An isoleucine in the loop at the target's C-terminal end makes a natural landmark, with hydrophobic strand residues on one side and an exposed run of backbone following it. The target is a bacterial protein related to the glycosyltransferase PssD, possibly just one domain of it, and the binder is a 63-residue minibinder. All structures and binding effects here are computed, not measured, and may be mistaken.

Target sequence: MLVSSQGGHWIQLKRLLPAFFDKELIFVSTFVNQPNLEVDNGIYFSVCDASRWAKINLIRQFLQVAIIVLKNKPDIIFSTGASIGVWAIIVGKFIGAKTIWLDSIANSNEISMSGKIVRKIVDVHLTQWEHLAGDKTKYIGTVL

Starting binder: QSHVSEKYRRELERLKRLIPPEHNDIIERVFERVRKENLGDEEMIRKFRDQVEAEIIYRFVNA

The two are predicted to dock like this:
């Protein structure tokens, strides 16, 4: 299961599709209508946008993500951000899915708020900036 | 000299220094594969970075 919000998070998620070439793909994002997935057999679920962290939208987004994760029971959850990815990792961890977070390349000065929230619970926590790596967070290079 | 761009060789050394050493096999394999494509330096370096990152994530996915 590949989870991200729109914009830069989605662009980075799609750049990494080659890492999942032999997997069944489920996409979860905030596009109202399914975007071009660039794969033939991808399944898409839309959830509400929670940009600006409005409390009501965050609660609704959590419930939508939780239902999708619990019904589909993915083996692997990968996210590049943001709050949508936090929800997927929390619920996925609860059901025993392998969880992977790649913090956005846009967060060059410090790990994102969402990345900090999931860091303690996610199985694999990655950064694209070398100076942000530490005990839990690993550097794997940058696409830029 | 191995007929390898100095820019490209420096990028290999940079990634091997910064990425955990358990992935050196990926870095070296991708380096040689992309070198054989005879791309311009900038395109070769970009492709090297992209493929290293994708293969490392693939390793985590299948671990």
């Amino acid at each position: 299961m590949l989870v991200s919000s729109q914009g830069g998070h989605w662009i980075q998620l799609k750049r990494l599709l080659p890492a999942f070439f032999d997997k069944e793909l489920i996409f979860v994002s905030t596009f109202v209508n399914q975007p071009n997935l660039e794969v033939d057999n991808g399944i898409y679920f839309s959830v509400c946008d929670a940009s600006r962290w409005a409390k009501i939208n965050l609660i609704r987004q959590f419930l939508q993500v939780a239902i999708i994760v619990l019904k589909n029971k993915p083996d692997i959850i990968f996210s590049t951000g943001a709050s949508i990815g936090v929800w997927a990792i929390i619920v996925g961890k609860f059901i025993g899915a392998k969880t992977i977070w790649l913090d956005s390349i846009a967060n060059s000065n410090e790990i994102s708020m969402s990345g900090k929230i999931v860091r303690k619970i996610v199985d694999v926590h990655l950064t694209q900036w070398e100076h942000l790596a530490g005990d839990k967070t690993k550097y794997i290079g940058t696409v830029l | 000299q191995s007929h390898v761009s100095e820019k490209y060789r420096r990028e290999l050394e940079r990634l091997k220094r910064l990425i955990p050493p358990e992935h050196n096999d990926i870095i070296e394999r991708v380096f040689e594969r992309v070198r054989k494509e005879n791309l311009g330096d900038e395109e070769m370096i970009r492709k090297f970075r992209d493929q290293v990152e994708a293969e490392i994530i693939y390793r985590f996915v299948n671990a």

Helix 3 of the binder supplies most of the starting interface. Its E53, I56 and I57 gather around that isoleucine, target I140, while Y58 and N62 reach target D22 and K23. Binder L18, at the end of helix 1, and I19, in the following loop, rest on target Y139. A script chooses the replacements, and each step is compared with the current lead, initially this design.

The first step is R14→F+R49→K+V61→P, and with these in place, predicted binding is weaker. The binder's two arginines only graze the target, whereas V61 sits against target F20 and I76. Proline could disrupt the end of helix 3, but the variant has no reliable pose and no replacement can be singled out.

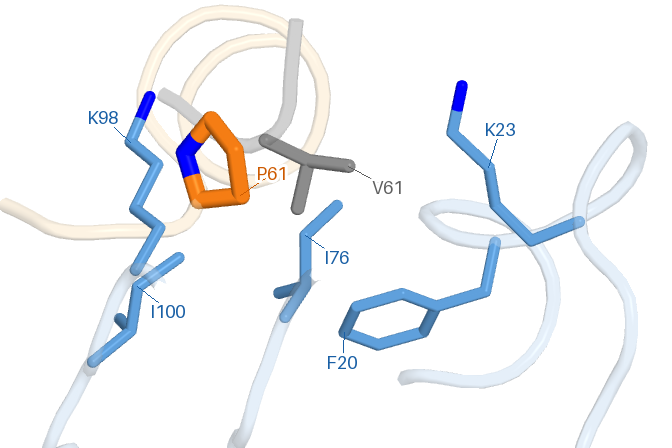
V61→P laid onto the earlier design's pose near target F20 and I76, with the old side chain gray, the new one orange and target residues blue. Each close-up shows one of several predicted models, with close polar atoms joined by dashes; the description keeps to bonds found in a majority of the models.

Under R49→Y+A54→W+V61→I, interaction with the target is expected to be disfavoured. Binder A54 lies against target P18 and A19, where tryptophan may simply not fit. That is only a guess, since two other residues change and the model cannot place this variant with confidence.

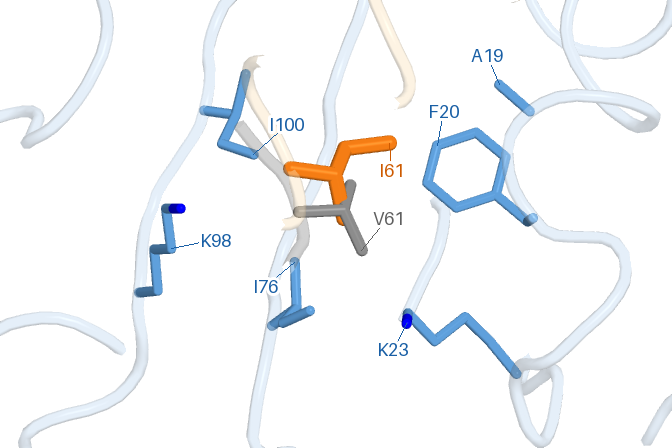
V61→I near target F20, I76 and I100.

The N62→I replacement compromises predicted affinity. Binder N62 hydrogen-bonds to target K23, which isoleucine's side chain cannot do. No dependable pose emerges, but the lone change suggests that a polar group belongs beside this lysine.

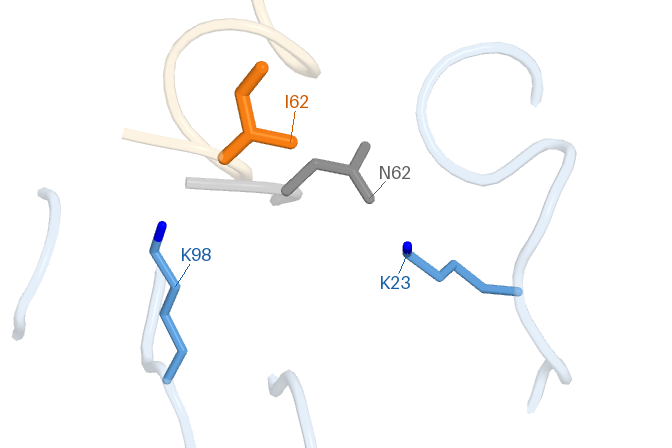
N62→I beside target K23 and K98.

With E53→Q in place, modelled binding is stronger. The glutamate in helix 3 packs against target L16 and I140 without a salt bridge. Glutamine keeps the I140 contact, leans on target G141, and hydrogen-bonds to target Q128 and the G141 backbone. A neutral amide probably suits this spot because it can donate hydrogen bonds and is cheaper to bury than a carboxylate. This becomes the current lead.

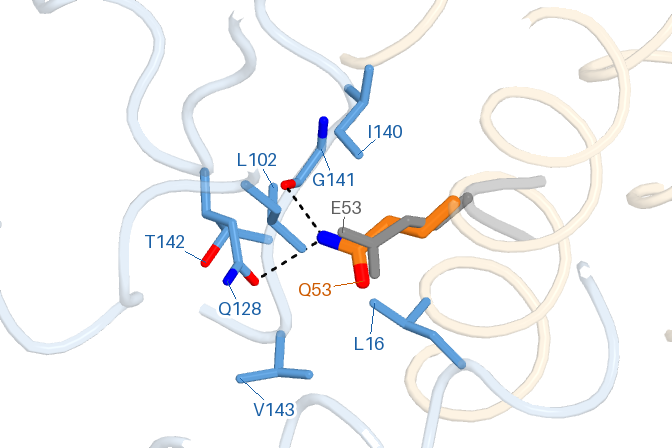
E53→Q among target L16, Q128, I140 and G141.

Under R49→N, the computed interaction is essentially unaffected. In the current lead, binder R49 lies on target V143 and hydrogen-bonds to the L144 backbone, while the shorter asparagine hardly reaches the target. The bond from binder Q53 to target Q128 also goes, so neither bond looks indispensable. The lead keeps R49.

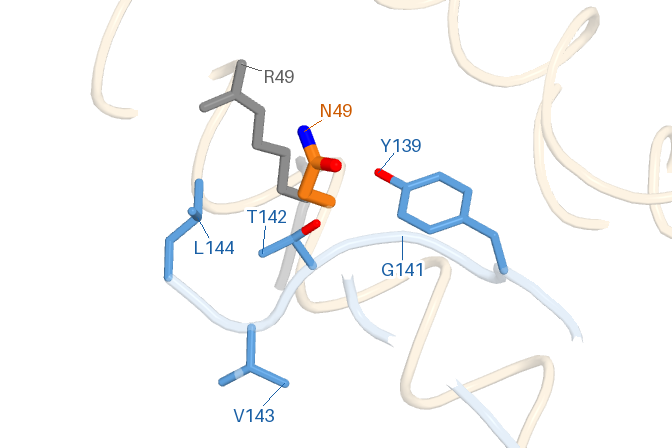
R49→N near target T142, V143 and L144.

The V61→E replacement lowers predicted affinity. Like valine, glutamate touches target F20, and it adds contact with I76 and a salt bridge to K23. However, it also brings a negative charge close to target D22. That repulsion, plus the cost of putting a charge against hydrophobic residues, plausibly outweighs the salt bridge.

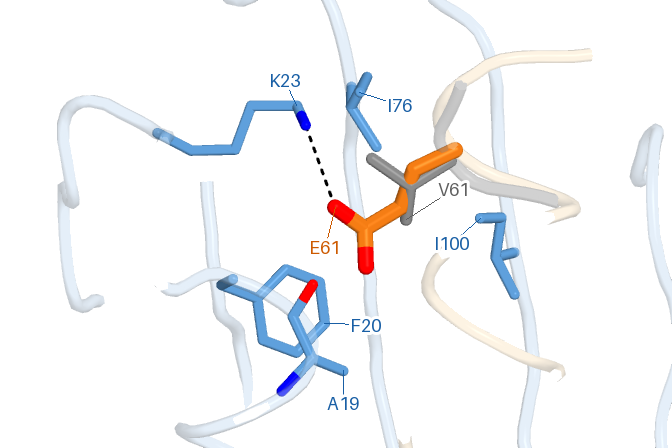
V61→E near target F20, K23 and I76.

With I19→P in place, binding is predicted to be weaker. Binder I19 rests on target Y139 and I140, but proline makes no lasting contact, and neighbouring L18 leaves target E130 and Y139. Binder F31 now meets target G141 and T142, while binder E28 comes close to the like-charged E130. The rigid proline seems to change how this side of the binder sits.

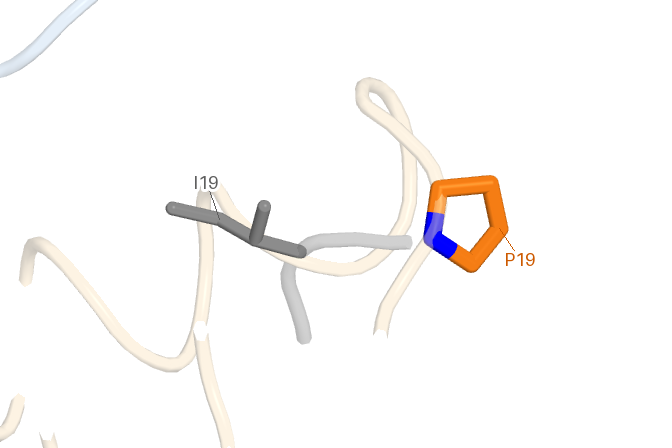
I19→P, with the old binder laid onto the new pose and no target residue close enough to be drawn.

Under I19→N+Y58→R+V61→I, the modelled interaction is disfavoured. Binder N19 trades target Y139 and I140 for G141 and a hydrogen bond to the T142 backbone, and binder L18 loses its packing. R58 forms a salt bridge with target D22, where tyrosine makes a hydrogen bond, and I61 adds target I100 to its F20 contact. Much of this looks attractive, so the contacts do not identify the cause.

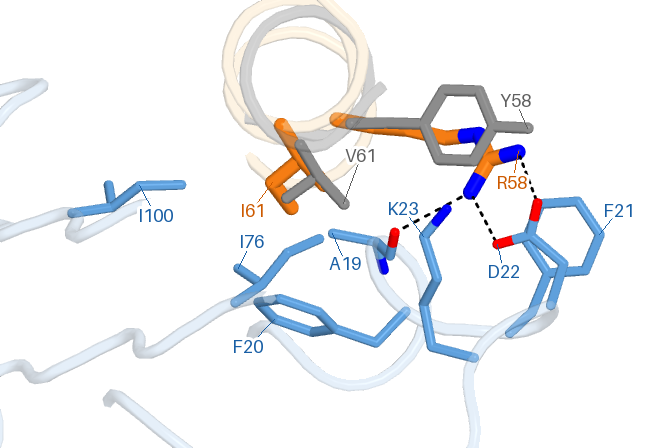
V61→I and Y58→R near target A19, F20, F21, D22 and I100.

The Y58→V replacement severely compromises predicted affinity, leaving no trustworthy pose. Binder Y58 stretches across target A19 and F21 to hydrogen-bond with D22. Valine has neither the reach nor a polar tip, and its branching suits a helix poorly, any of which could contribute.

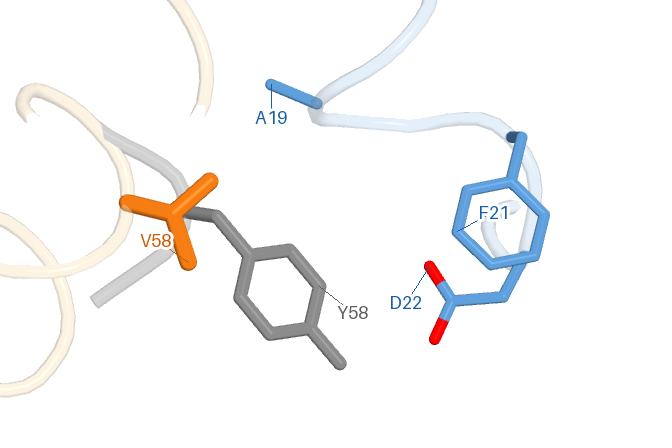
Y58→V beside target A19, F21 and D22.

With R14→K+F60→W+V61→A in place, computed binding is weaker. Binder position 14 goes from marginal contact to nothing steady. W60 preserves phenylalanine's packing on target V124 and L126 and its backbone bond to K98, but A61 only brushes target F20. Binder I57 also leaves target F78, and Q53 loses its bond to target Q128. Thinner hydrophobic packing is a reasonable suspect, though no replacement is isolated.

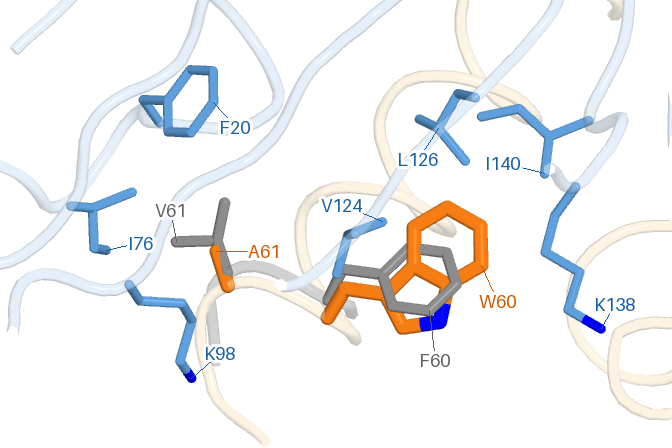
F60→W and V61→A near target F20, K98, V124 and L126.

Under I56→V, interaction is expected to be disfavoured. Both side chains touch target I140 from helix 3, so the smaller valine may just cover it less well. Binder R49 also loses its bond to target L144, but that is a poor explanation, since R49→N gives up the same bond at no apparent cost.

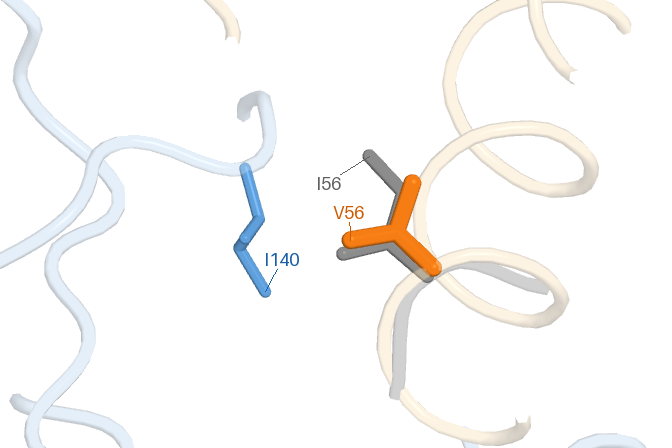
I56→V against target I140.

The R14→I+Q53→E+I57→V combination sharply reduces predicted affinity, and no convincing pose is found. It undoes the favourable glutamine and shortens binder I57, which fills a hydrophobic patch formed by target L16, A19, F20, F78 and I140. Both could hurt, but their shares cannot be separated from that of R14→I.

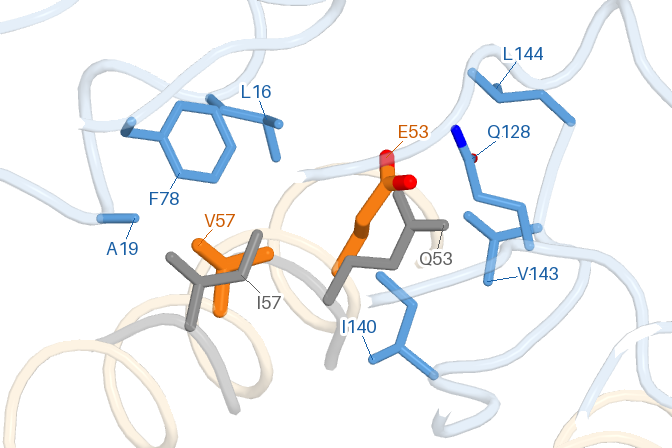
Q53→E and I57→V among target L16, A19, F78, Q128 and I140.

With I19→Q in place, modelled binding is weaker. Glutamine only skims target Y139 through T142, whereas isoleucine packs against Y139 and I140. Binder L18 gains a backbone hydrogen bond to target Y139, but binder Q53 loses its hold on target G141. The loop replacement may therefore unsettle helix 3's contacts too.

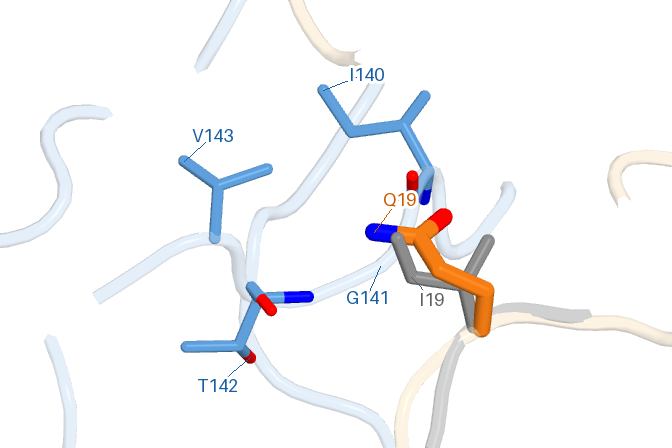
I19→Q, with the old binder laid onto the new pose, near target I140, G141, T142 and V143.

Under I19→F, the predicted interaction is disfavoured. Phenylalanine retains target Y139 and I140 and adds G141, yet binder Q53 loses its packing on G141 and its bond to target Q128. The ring may crowd its surroundings; in any case, more hydrophobic bulk here does not help.

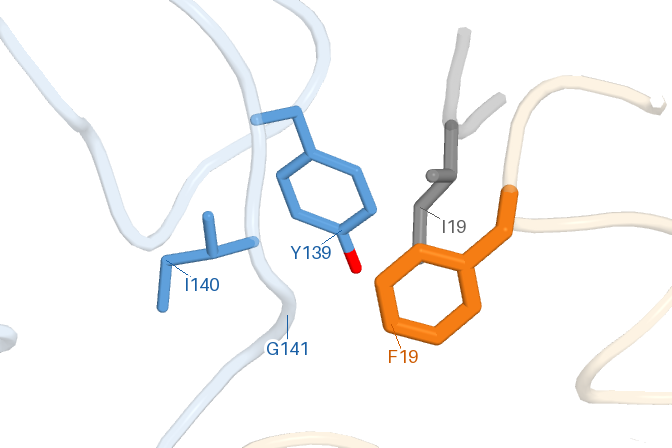
I19→F against target Y139, I140 and G141.

The Y58→R replacement, this time alone, boosts predicted affinity. Arginine keeps tyrosine's packing on target A19 and F21, hydrogen-bonds to the A19 backbone, and forms a salt bridge with D22. A long side chain with a positive tip seems well matched to this acidic edge. Across the interface, binder L18 swaps its packing for backbone hydrogen bonds with target Y139 and T142, and binder I19 moves from Y139 to V143. This becomes the current lead, and it suggests that the earlier triple containing R58 suffers from I19→N, V61→I or the combination.

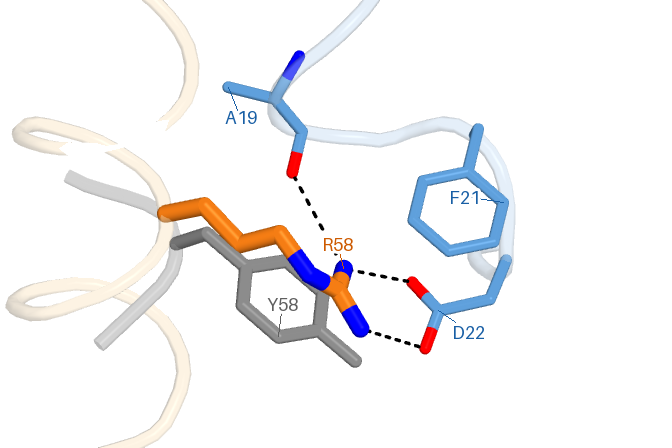
Y58→R beside target A19, F21 and D22.

With F60→Y in place, computed binding is about the same. Either ring lies on target V124, L126, K138 and I140, with the same backbone bond to K98. The hydroxyl finds no new partner, and the lead keeps F60.

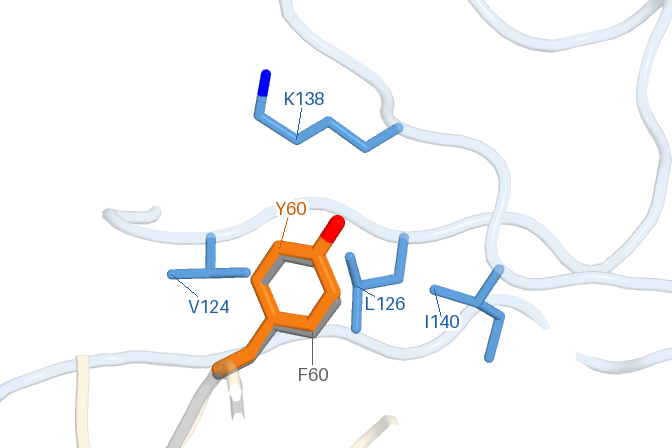
F60→Y against target V124, L126, K138 and I140.

Under L18→N, interaction is expected to be largely unaffected. Binder residue 18 now holds target Y139 and T142 through its backbone, which asparagine can do as well as leucine. Binder R14 and L15 gain contact with target V143 while binder I19 and R49 lose contacts, perhaps an even trade. The current lead stands.

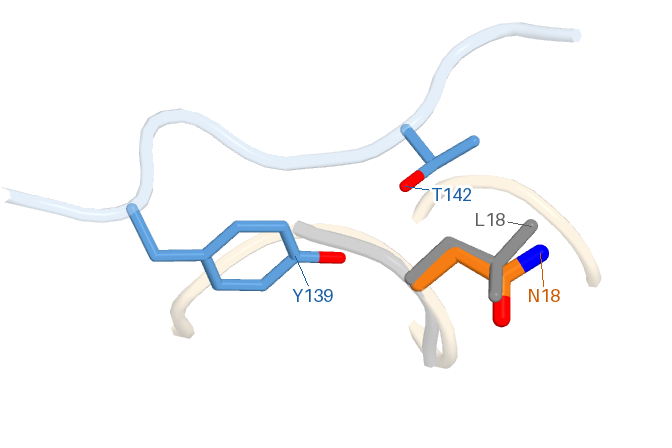
L18→N near target Y139 and T142.

The K16→H+L18→N+I19→T combination raises predicted affinity and is carried forward. Binder residue 16, in helix 1, has no steady target contact before or after. N18 keeps the backbone bonds and also packs on target T142, while T19 makes only glancing contact where isoleucine rests on target V143. Binder R14 now hydrogen-bonds to the backbone of target T142 and V143, and binder L15 settles on V143, although R49 loses some of its grip. Since L18→N alone is neutral, the gain presumably needs H16, T19 or both, possibly by letting helix 1 sit closer to the target's tail.

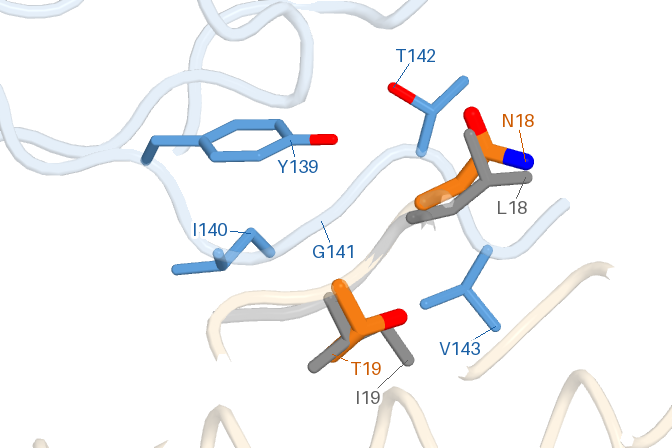
L18→N and I19→T along target Y139 through V143.

That design is the best overall, carrying K16→H+L18→N+I19→T+E53→Q+Y58→R. It has a confidently modelled interface and is predicted to bind far better than the start.

Final binder: QSHVSEKYRRELERLHRNTPPEHNDIIERVFERVRKENLGDEEMIRKFRDQVQAEIIRRFVNA

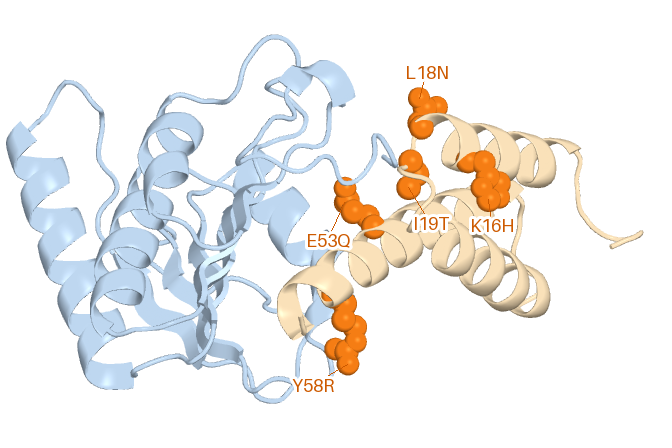
The whole final complex, with the target pale blue, the binder pale orange and side chains that differ from the start as orange spheres.

For this target, the predictions favour a helix with a hydrophobic face and well-matched polar edges. On the binder, that means isoleucine at 56 against target I140, with I57 retained over L16, A19 and F78. Position 60 takes phenylalanine or tyrosine over target V124 and L126, and no variant improves on valine at 61 against F20. The polar preferences are a neutral amide at 53 near target Q128, arginine at 58 for D22, and asparagine at 62 for K23.

Binder helix 1 adds hydrogen bonds along the target's tail, through R14 and the backbone of residue 18, where leucine and asparagine both serve. Position 49 also tolerates asparagine. Position 19 appears to depend on context: proline, glutamine and phenylalanine all fall short of isoleucine, and threonine succeeds only as tested, with other changes. The predictions argue against an acid at 53 or 61, valine at 56 or 58, and isoleucine at 62.